Biochemist: Which surface of this Halomicrobium BolA family transcriptional regulator does the antibody Fv cover?

The target is MDTDEIERLIEAGIDGADATVTISHGTAEDDHYAARVVAPAFEGESLVDRHQRVYDALDGHMTTDIHAIEIETYTPGEAD

The starting Fv is VH: EVQLQESGTELVKPGASVKISCKASGYNFNYYKMHWVKQRPEQGLEWIGYIYPYNGKIKYNEKFKVKATLTADQSSSTAYMQLNSLTSEDSAVYFCKRGVSKRSPKDYWGQGTTLTVSS VL: DIELTQSPSSLSASLGGKVTITCKASQDIYEILGWYQHKPGKGPRLLIHYSSSLQPGIPSRFRGSGSGRDYSFSISNLEGGDIATYYCLQYFPPWTFGGGTKLEIK

The two are predicted to dock like this:
């Protein structure tokens, strides 16, 4: 699955999100990704709840197209 | 409870401008995009664009980029759409609609603003 | 931009019957599509979220399915209250509506 497609899935599933997705390791054939997601809607939410929103946005693709995804979530105030 | 209250029905002359409001309550206005939709019986539903109140980001359907101007006032939790250079093709019902998230499946629309452009 | 081709544009069916409406997207939309009911004088009402997820309070006789580019929506056990125009909507900006299906019940 293309990293751009994963970004669009996350952004469609979490209103106002800005997602950046990369291949997480040098083994591109393994479908291992890293996602950095910034959304104001994360304000006041636990890391578990934020991560669950990202997983929900990717539901239906986690077992077929994405083998592993490392997730970082931030509010805009928390972002670099 | 979430509510989106639009301004009242408008009857206007060709060439004029109109500004339609959508006042939000029952949620954090800044955290959701506000979309605008045009409804005409024979053309169905058309997406006009959105404004994101949090940072003021706007995206327009190219068809409406010159016709419509979207603004938002965070302090009053109100989104606005101005329509310029009105013609009979702008006669329609206009809805505001809160952005959609997968986890938050409930869908919220304003009651609609009927705009009639008559000569 | 993503085009949605909704079929048919109009339908007539009997009380208690079943109808099926389709939407075909110009590209894969990853099930990110909603089905809406629109009655004159009211705002649109979301029935099905993300292709197949029934909204709370909506009867299970409304169903949605599909993947990739091909999506369908059905209403079983048709009631008079189902007379409406139905739309599909894909949720990527720019959002795109299908052309609508006007349902009549005789």

Structural biologist: Mainly the first helix and following loop, with nearby patches around Pro40 and Asp56. All structures and binding effects here are computed, not measured. Numbering is sequential along each chain; binder residues carry VH or VL, and the rest are the target's.

Biochemist: VL isoleucine 32, against Ala12, goes to valine. True or false: binding changes very little.

Structural biologist: False; predicted binding improves, and this becomes the working design. Valine only grazes Leu9 and Ala12, so perhaps less bulk lets the helix settle better.

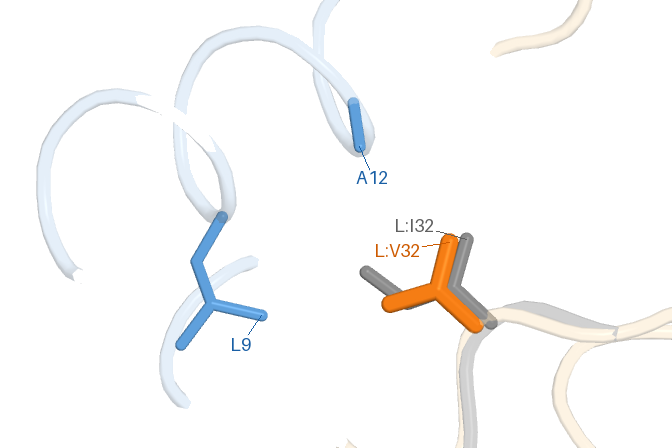
VL isoleucine 32 to valine near target Leu9 and Ala12, with the old side chain gray, the new orange and target residues blue. Here and below, any dashes link polar atoms that lie close in one sampled model; only those that persist from model to model count as bonds in the text.

Biochemist: VL Tyr30 touches Met1, Leu9 and His61 and hydrogen-bonds to Glu5. How does mutation to leucine fare?

Structural biologist: About equally in the prediction, so tyrosine stays. Leucine keeps the packing without the hydrogen bond, suggesting that bond is dispensable.

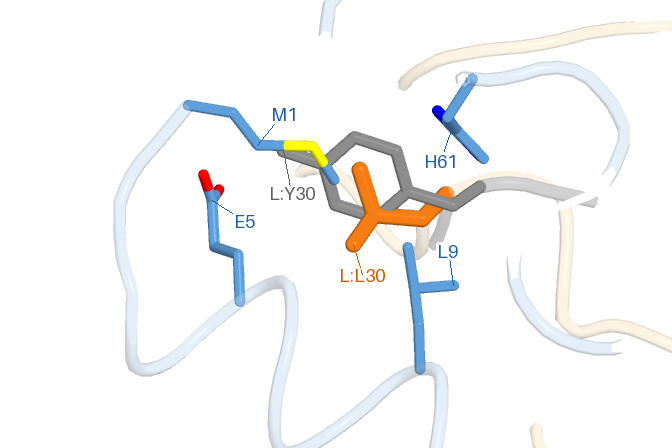
VL tyrosine 30 to leucine near target Met1, Glu5, Leu9 and His61.

Biochemist: Summarise VH tyrosine 52 to leucine. The tyrosine meets Pro40 and hydrogen-bonds to Gly16's backbone.

Structural biologist: Essentially unaltered predicted binding; it isn't adopted. Leucine touches only Gly16, but a new VH Lys57 salt bridge to Asp18 may compensate.

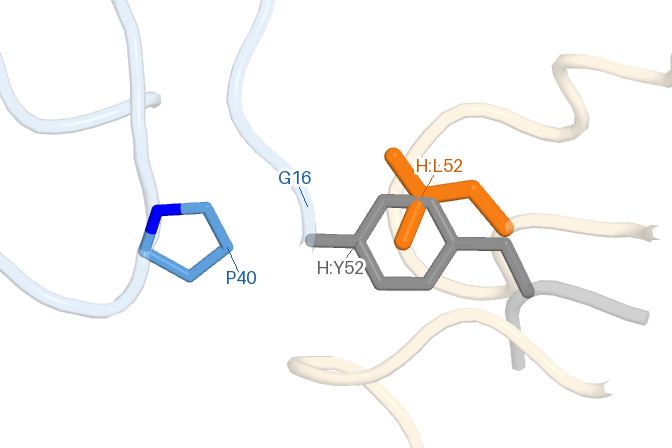
VH tyrosine 52 to leucine near target Gly16 and Pro40.

Biochemist: VH Lys33 rests against Asp15, making a backbone hydrogen bond. Is mutation to tyrosine a help, a hindrance or neither?

Structural biologist: A large predicted hindrance. No reliable pose emerges, so contacts cannot explain it; the ring may simply not fit.

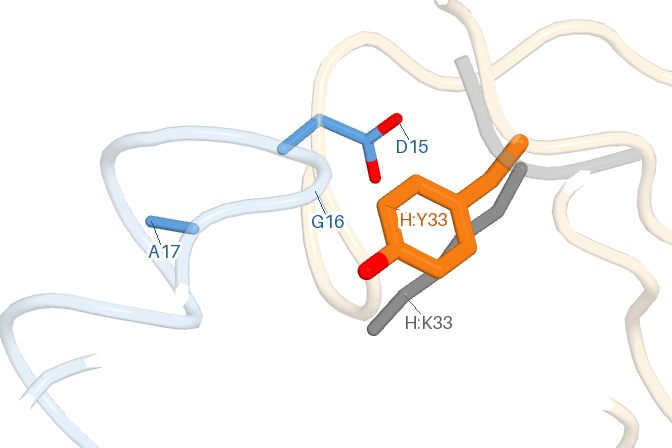
VH lysine 33 to tyrosine, overlaid on the earlier pose, near target Asp15, Gly16 and Ala17.

Biochemist: VH arginine 103, touching Gln52 and Arg53 and salt-bridging Asp56, goes to aspartate. True or false: little changes.

Structural biologist: False; modelled binding deteriorates. Aspartate pairs with Arg53 and bonds to the Gly13 and Asp15 backbones, but both it and VH Lys102 lose packing against Asp56, which may outweigh those gains.

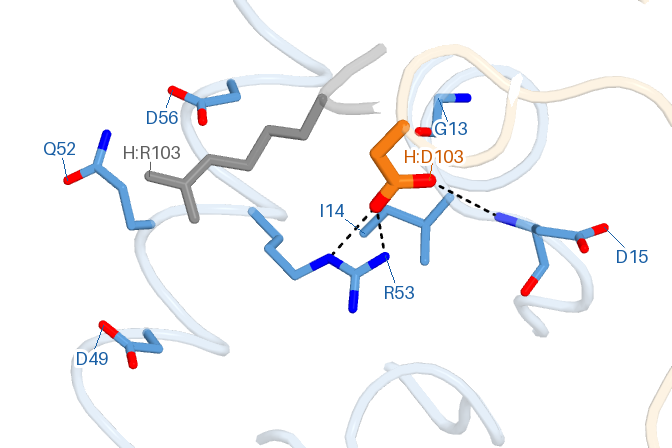
VH arginine 103 to aspartate near target Gly13, Asp15, Arg53 and Asp56.

Biochemist: How does VH tyrosine 54 to phenylalanine fare, where the ring lies against Pro40 and Pro76?

Structural biologist: About equally, by prediction, and it isn't kept. Both proline contacts persist, so the hydroxyl seems unimportant.

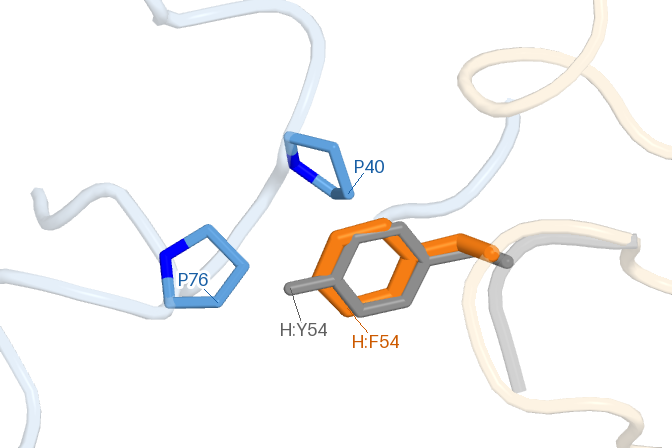
VH tyrosine 54 to phenylalanine near target Pro40 and Pro76.

Biochemist: Summarise VH tyrosine 54 to tryptophan, at those prolines, plus VH arginine 103 to tyrosine, at Gln52, Arg53 and Asp56.

Structural biologist: Reduced predicted binding. Tryptophan keeps the prolines, while tyrosine touches only Asp56, without a salt bridge. This mutant cannot separate their effects.

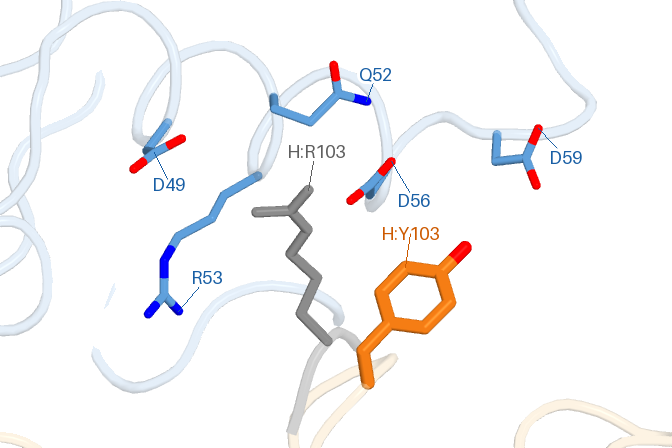
VH arginine 103 to tyrosine near target Gln52, Arg53 and Asp56.

Biochemist: VL Phe92 lies along Glu5, Arg8 and Leu9. Your verdict on mutation to tyrosine?

Structural biologist: A predicted hindrance. Tyrosine bonds to Glu5's backbone and retains Arg8 and Leu9, but burying a hydroxyl may cost more than it returns.

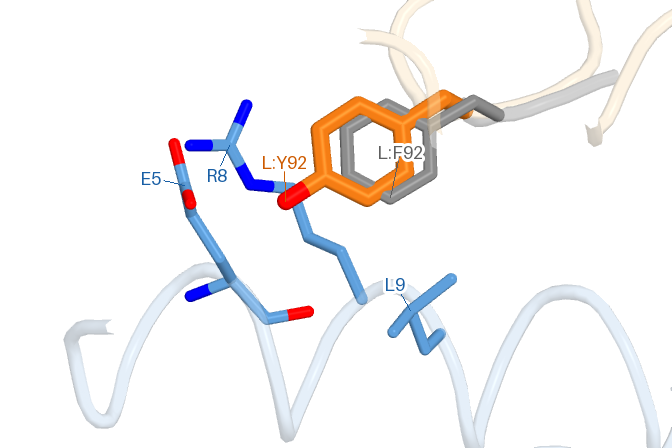
VL phenylalanine 92 to tyrosine near target Glu5, Arg8 and Leu9.

Biochemist: VH lysine 102, bonded to the Gly13 and Asp56 backbones, goes to histidine, and VL tyrosine 30, by Glu5 and His61, to methionine. True or false: little changes.

Structural biologist: True, as modelled; neither is kept. Histidine bonds to the Leu9, Ala12 and Ala57 backbones, and methionine preserves the packing. Losses elsewhere, including VH Arg103's salt bridge, may cancel the gains.

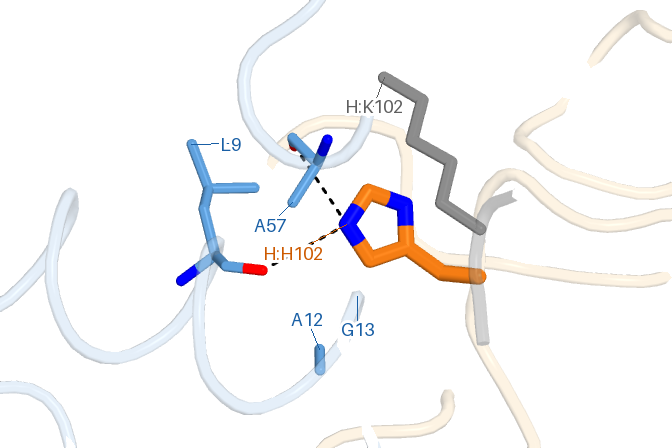
VH lysine 102 to histidine near target Leu9, Ala12, Gly13 and Ala57, with the old binder overlaid on the new pose.

Biochemist: VL glutamate 31, bonded to His61, goes to histidine, and VL phenylalanine 92, on the first helix, to aspartate. How does that fare?

Structural biologist: Far worse in the prediction, with no dependable pose. Replacing a packing ring with a charge near Glu5 is a plausible cause, though either mutation could contribute.

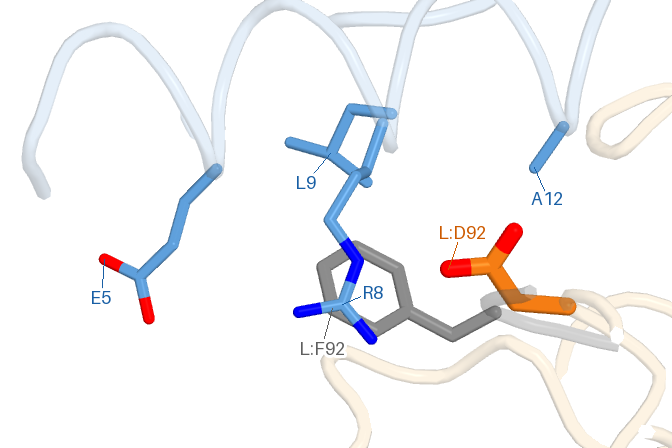
VL phenylalanine 92 to aspartate, overlaid on the earlier pose, near target Glu5, Arg8, Leu9 and Ala12.

Biochemist: Summarise VH tyrosine 52 to leucine with VH tyrosine 54 to tryptophan. Those tyrosines cover Gly16, Pro40 and Pro76.

Structural biologist: Enhanced predicted binding; both join the working design. Leucine touches Gly16, while tryptophan keeps the prolines, reaches Asp18 and Val38, and bonds to Gly16's backbone. Leucine alone is neutral, and tryptophan lacks that reach beside VH Tyr52, so the smaller neighbour may make room for it.

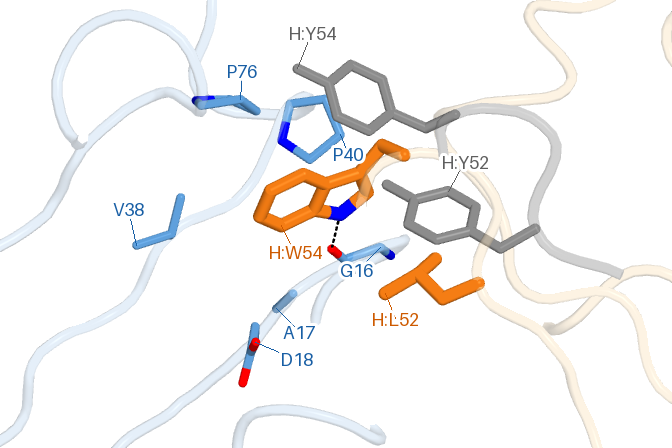
VH tyrosine 52 to leucine and tyrosine 54 to tryptophan near target Gly16, Asp18, Val38, Pro40 and Pro76.

Biochemist: VL Tyr30 now contacts Met1, Glu5 and His61. Does mutation to threonine help, hinder or neither?

Structural biologist: It is predicted to hinder. Only the His61 contact survives; threonine is probably too short to span the patch.

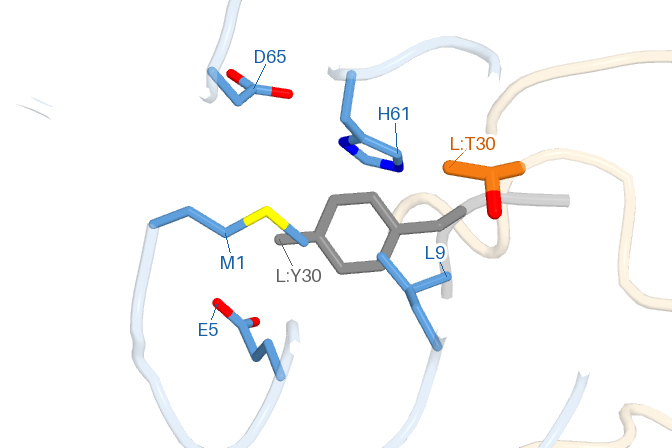
VL tyrosine 30 to threonine near target Met1, Glu5 and His61.

Biochemist: VH arginine 103, beside Arg53 and paired with Asp56, goes to tyrosine alone. True or false: little changes.

Structural biologist: True, by prediction; arginine stays. Tyrosine rests on Asp56, and relief from Arg53's repulsion may offset the lost salt bridge.

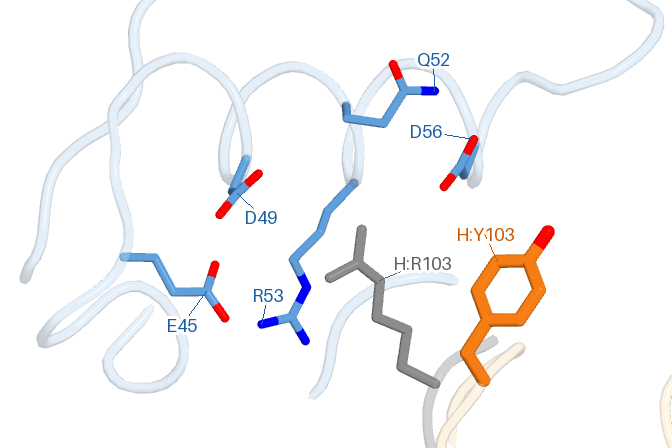
VH arginine 103 to tyrosine near target Arg53 and Asp56.

Biochemist: VH Ser101 nestles against Gly13 and Ile14 and hydrogen-bonds to Asp15. How does mutation to arginine fare?

Structural biologist: Worse, as modelled. Arginine bonds to Asp15's backbone and reaches Ala41 but leaves Gly13 and Ile14, suggesting this loop suits something small.

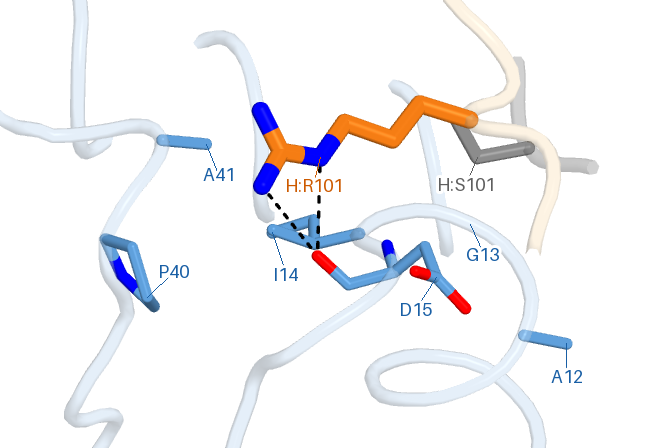
VH serine 101 to arginine near target Gly13, Ile14, Asp15 and Ala41.

Biochemist: Summarise VL tyrosine 30 to phenylalanine, which removes the hydroxyl near Glu5.

Structural biologist: Essentially unaltered predicted binding, so it isn't adopted. The ring still covers Met1, Glu5 and His61, again suggesting packing matters most.

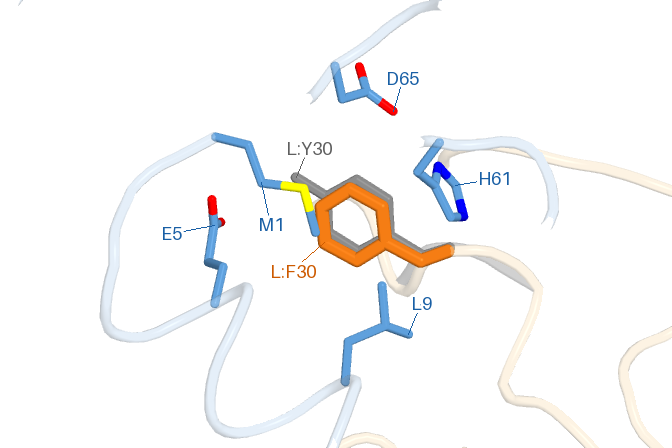
VL tyrosine 30 to phenylalanine near target Met1, Glu5 and His61.

Biochemist: Your verdict on VL phenylalanine 92 to tryptophan, against Glu5, Arg8 and Leu9?

Structural biologist: A predicted hindrance. Those contacts remain, but VL Pro93 loses its backbone bond to Arg8 and VH Lys59 approaches that like charge. The larger ring may shift the fit.

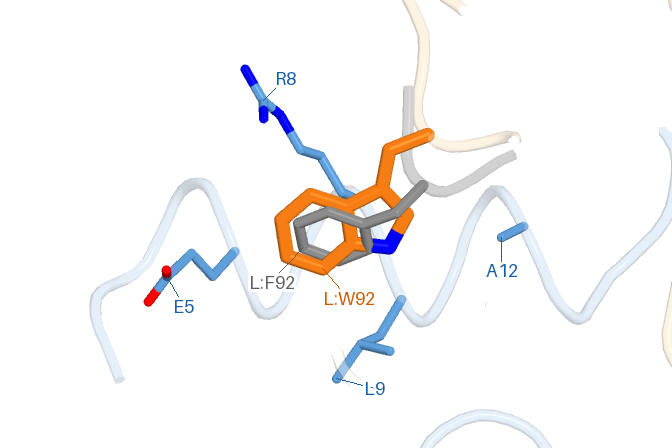
VL phenylalanine 92 to tryptophan near target Glu5, Arg8 and Leu9.

Biochemist: VL tyrosine 91, just brushing Ala12, goes to glutamate. True or false: little changes.

Structural biologist: False; predicted binding improves, and glutamate enters the working design. It too hardly reaches Ala12, so the contacts don't explain the gain.

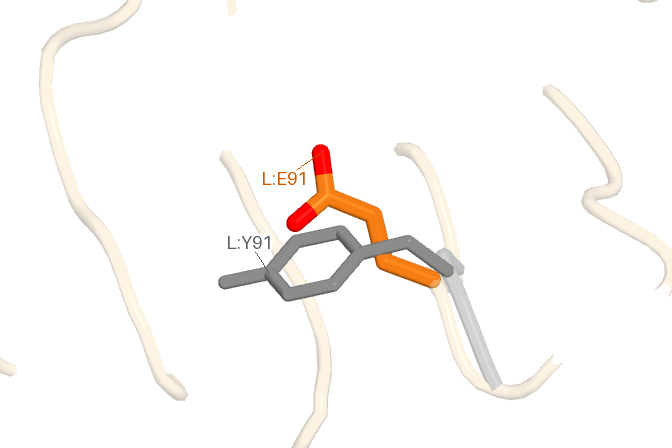
VL tyrosine 91 to glutamate, with no target residue close enough to draw.

Biochemist: VH lysine 102, on Gly13 and Ala57, goes to alanine, and VL tyrosine 50, bonded to Ala12's backbone, to lysine. How does that fare?

Structural biologist: Worse, by prediction. Alanine scarcely meets Gly13, and lysine finds no stable partner. Either loss could be responsible.

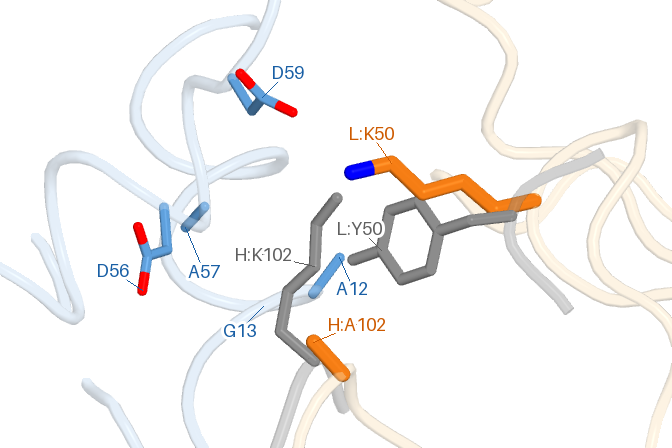
VH lysine 102 to alanine and VL tyrosine 50 to lysine near target Ala12, Gly13 and Ala57.

Biochemist: Which design comes out best overall?

Structural biologist: The one carrying VL Val32, VL Glu91, VH Leu52 and VH Trp54. Its predicted binding is far better than the starting design's, with moderate confidence in the interface.

Its sequence is VH: EVQLQESGTELVKPGASVKISCKASGYNFNYYKMHWVKQRPEQGLEWIGYILPWNGKIKYNEKFKVKATLTADQSSSTAYMQLNSLTSEDSAVYFCKRGVSKRSPKDYWGQGTTLTVSS VL: DIELTQSPSSLSASLGGKVTITCKASQDIYEVLGWYQHKPGKGPRLLIHYSSSLQPGIPSRFRGSGSGRDYSFSISNLEGGDIATYYCLQEFPPWTFGGGTKLEIK

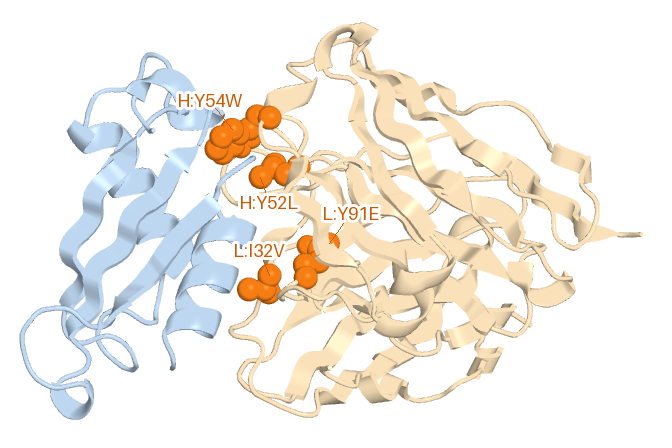
The final complex, with the target pale blue, the binder pale orange and the mutated side chains as orange spheres.

Biochemist: What does this target want from a binder?

Structural biologist: The predictions favor VH Trp54 paired with the smaller VH Leu52 over the Gly16 and Pro40 patch. Along the first helix they favor phenylalanine at VL 92, valine at VL 32 and a sizeable hydrophobic side chain at VL 30. Glutamate is preferred at VL 91, for unclear reasons. Serine at VH 101 suits the Asp15 loop, and arginine or tyrosine at VH 103 can cover Asp56.

They disfavor tyrosine at VH 33, arginine at VH 101, aspartate at VH 103, threonine at VL 30, larger or more polar rings at VL 92, and stripping the contacts of VH Lys102 and VL Tyr50 together.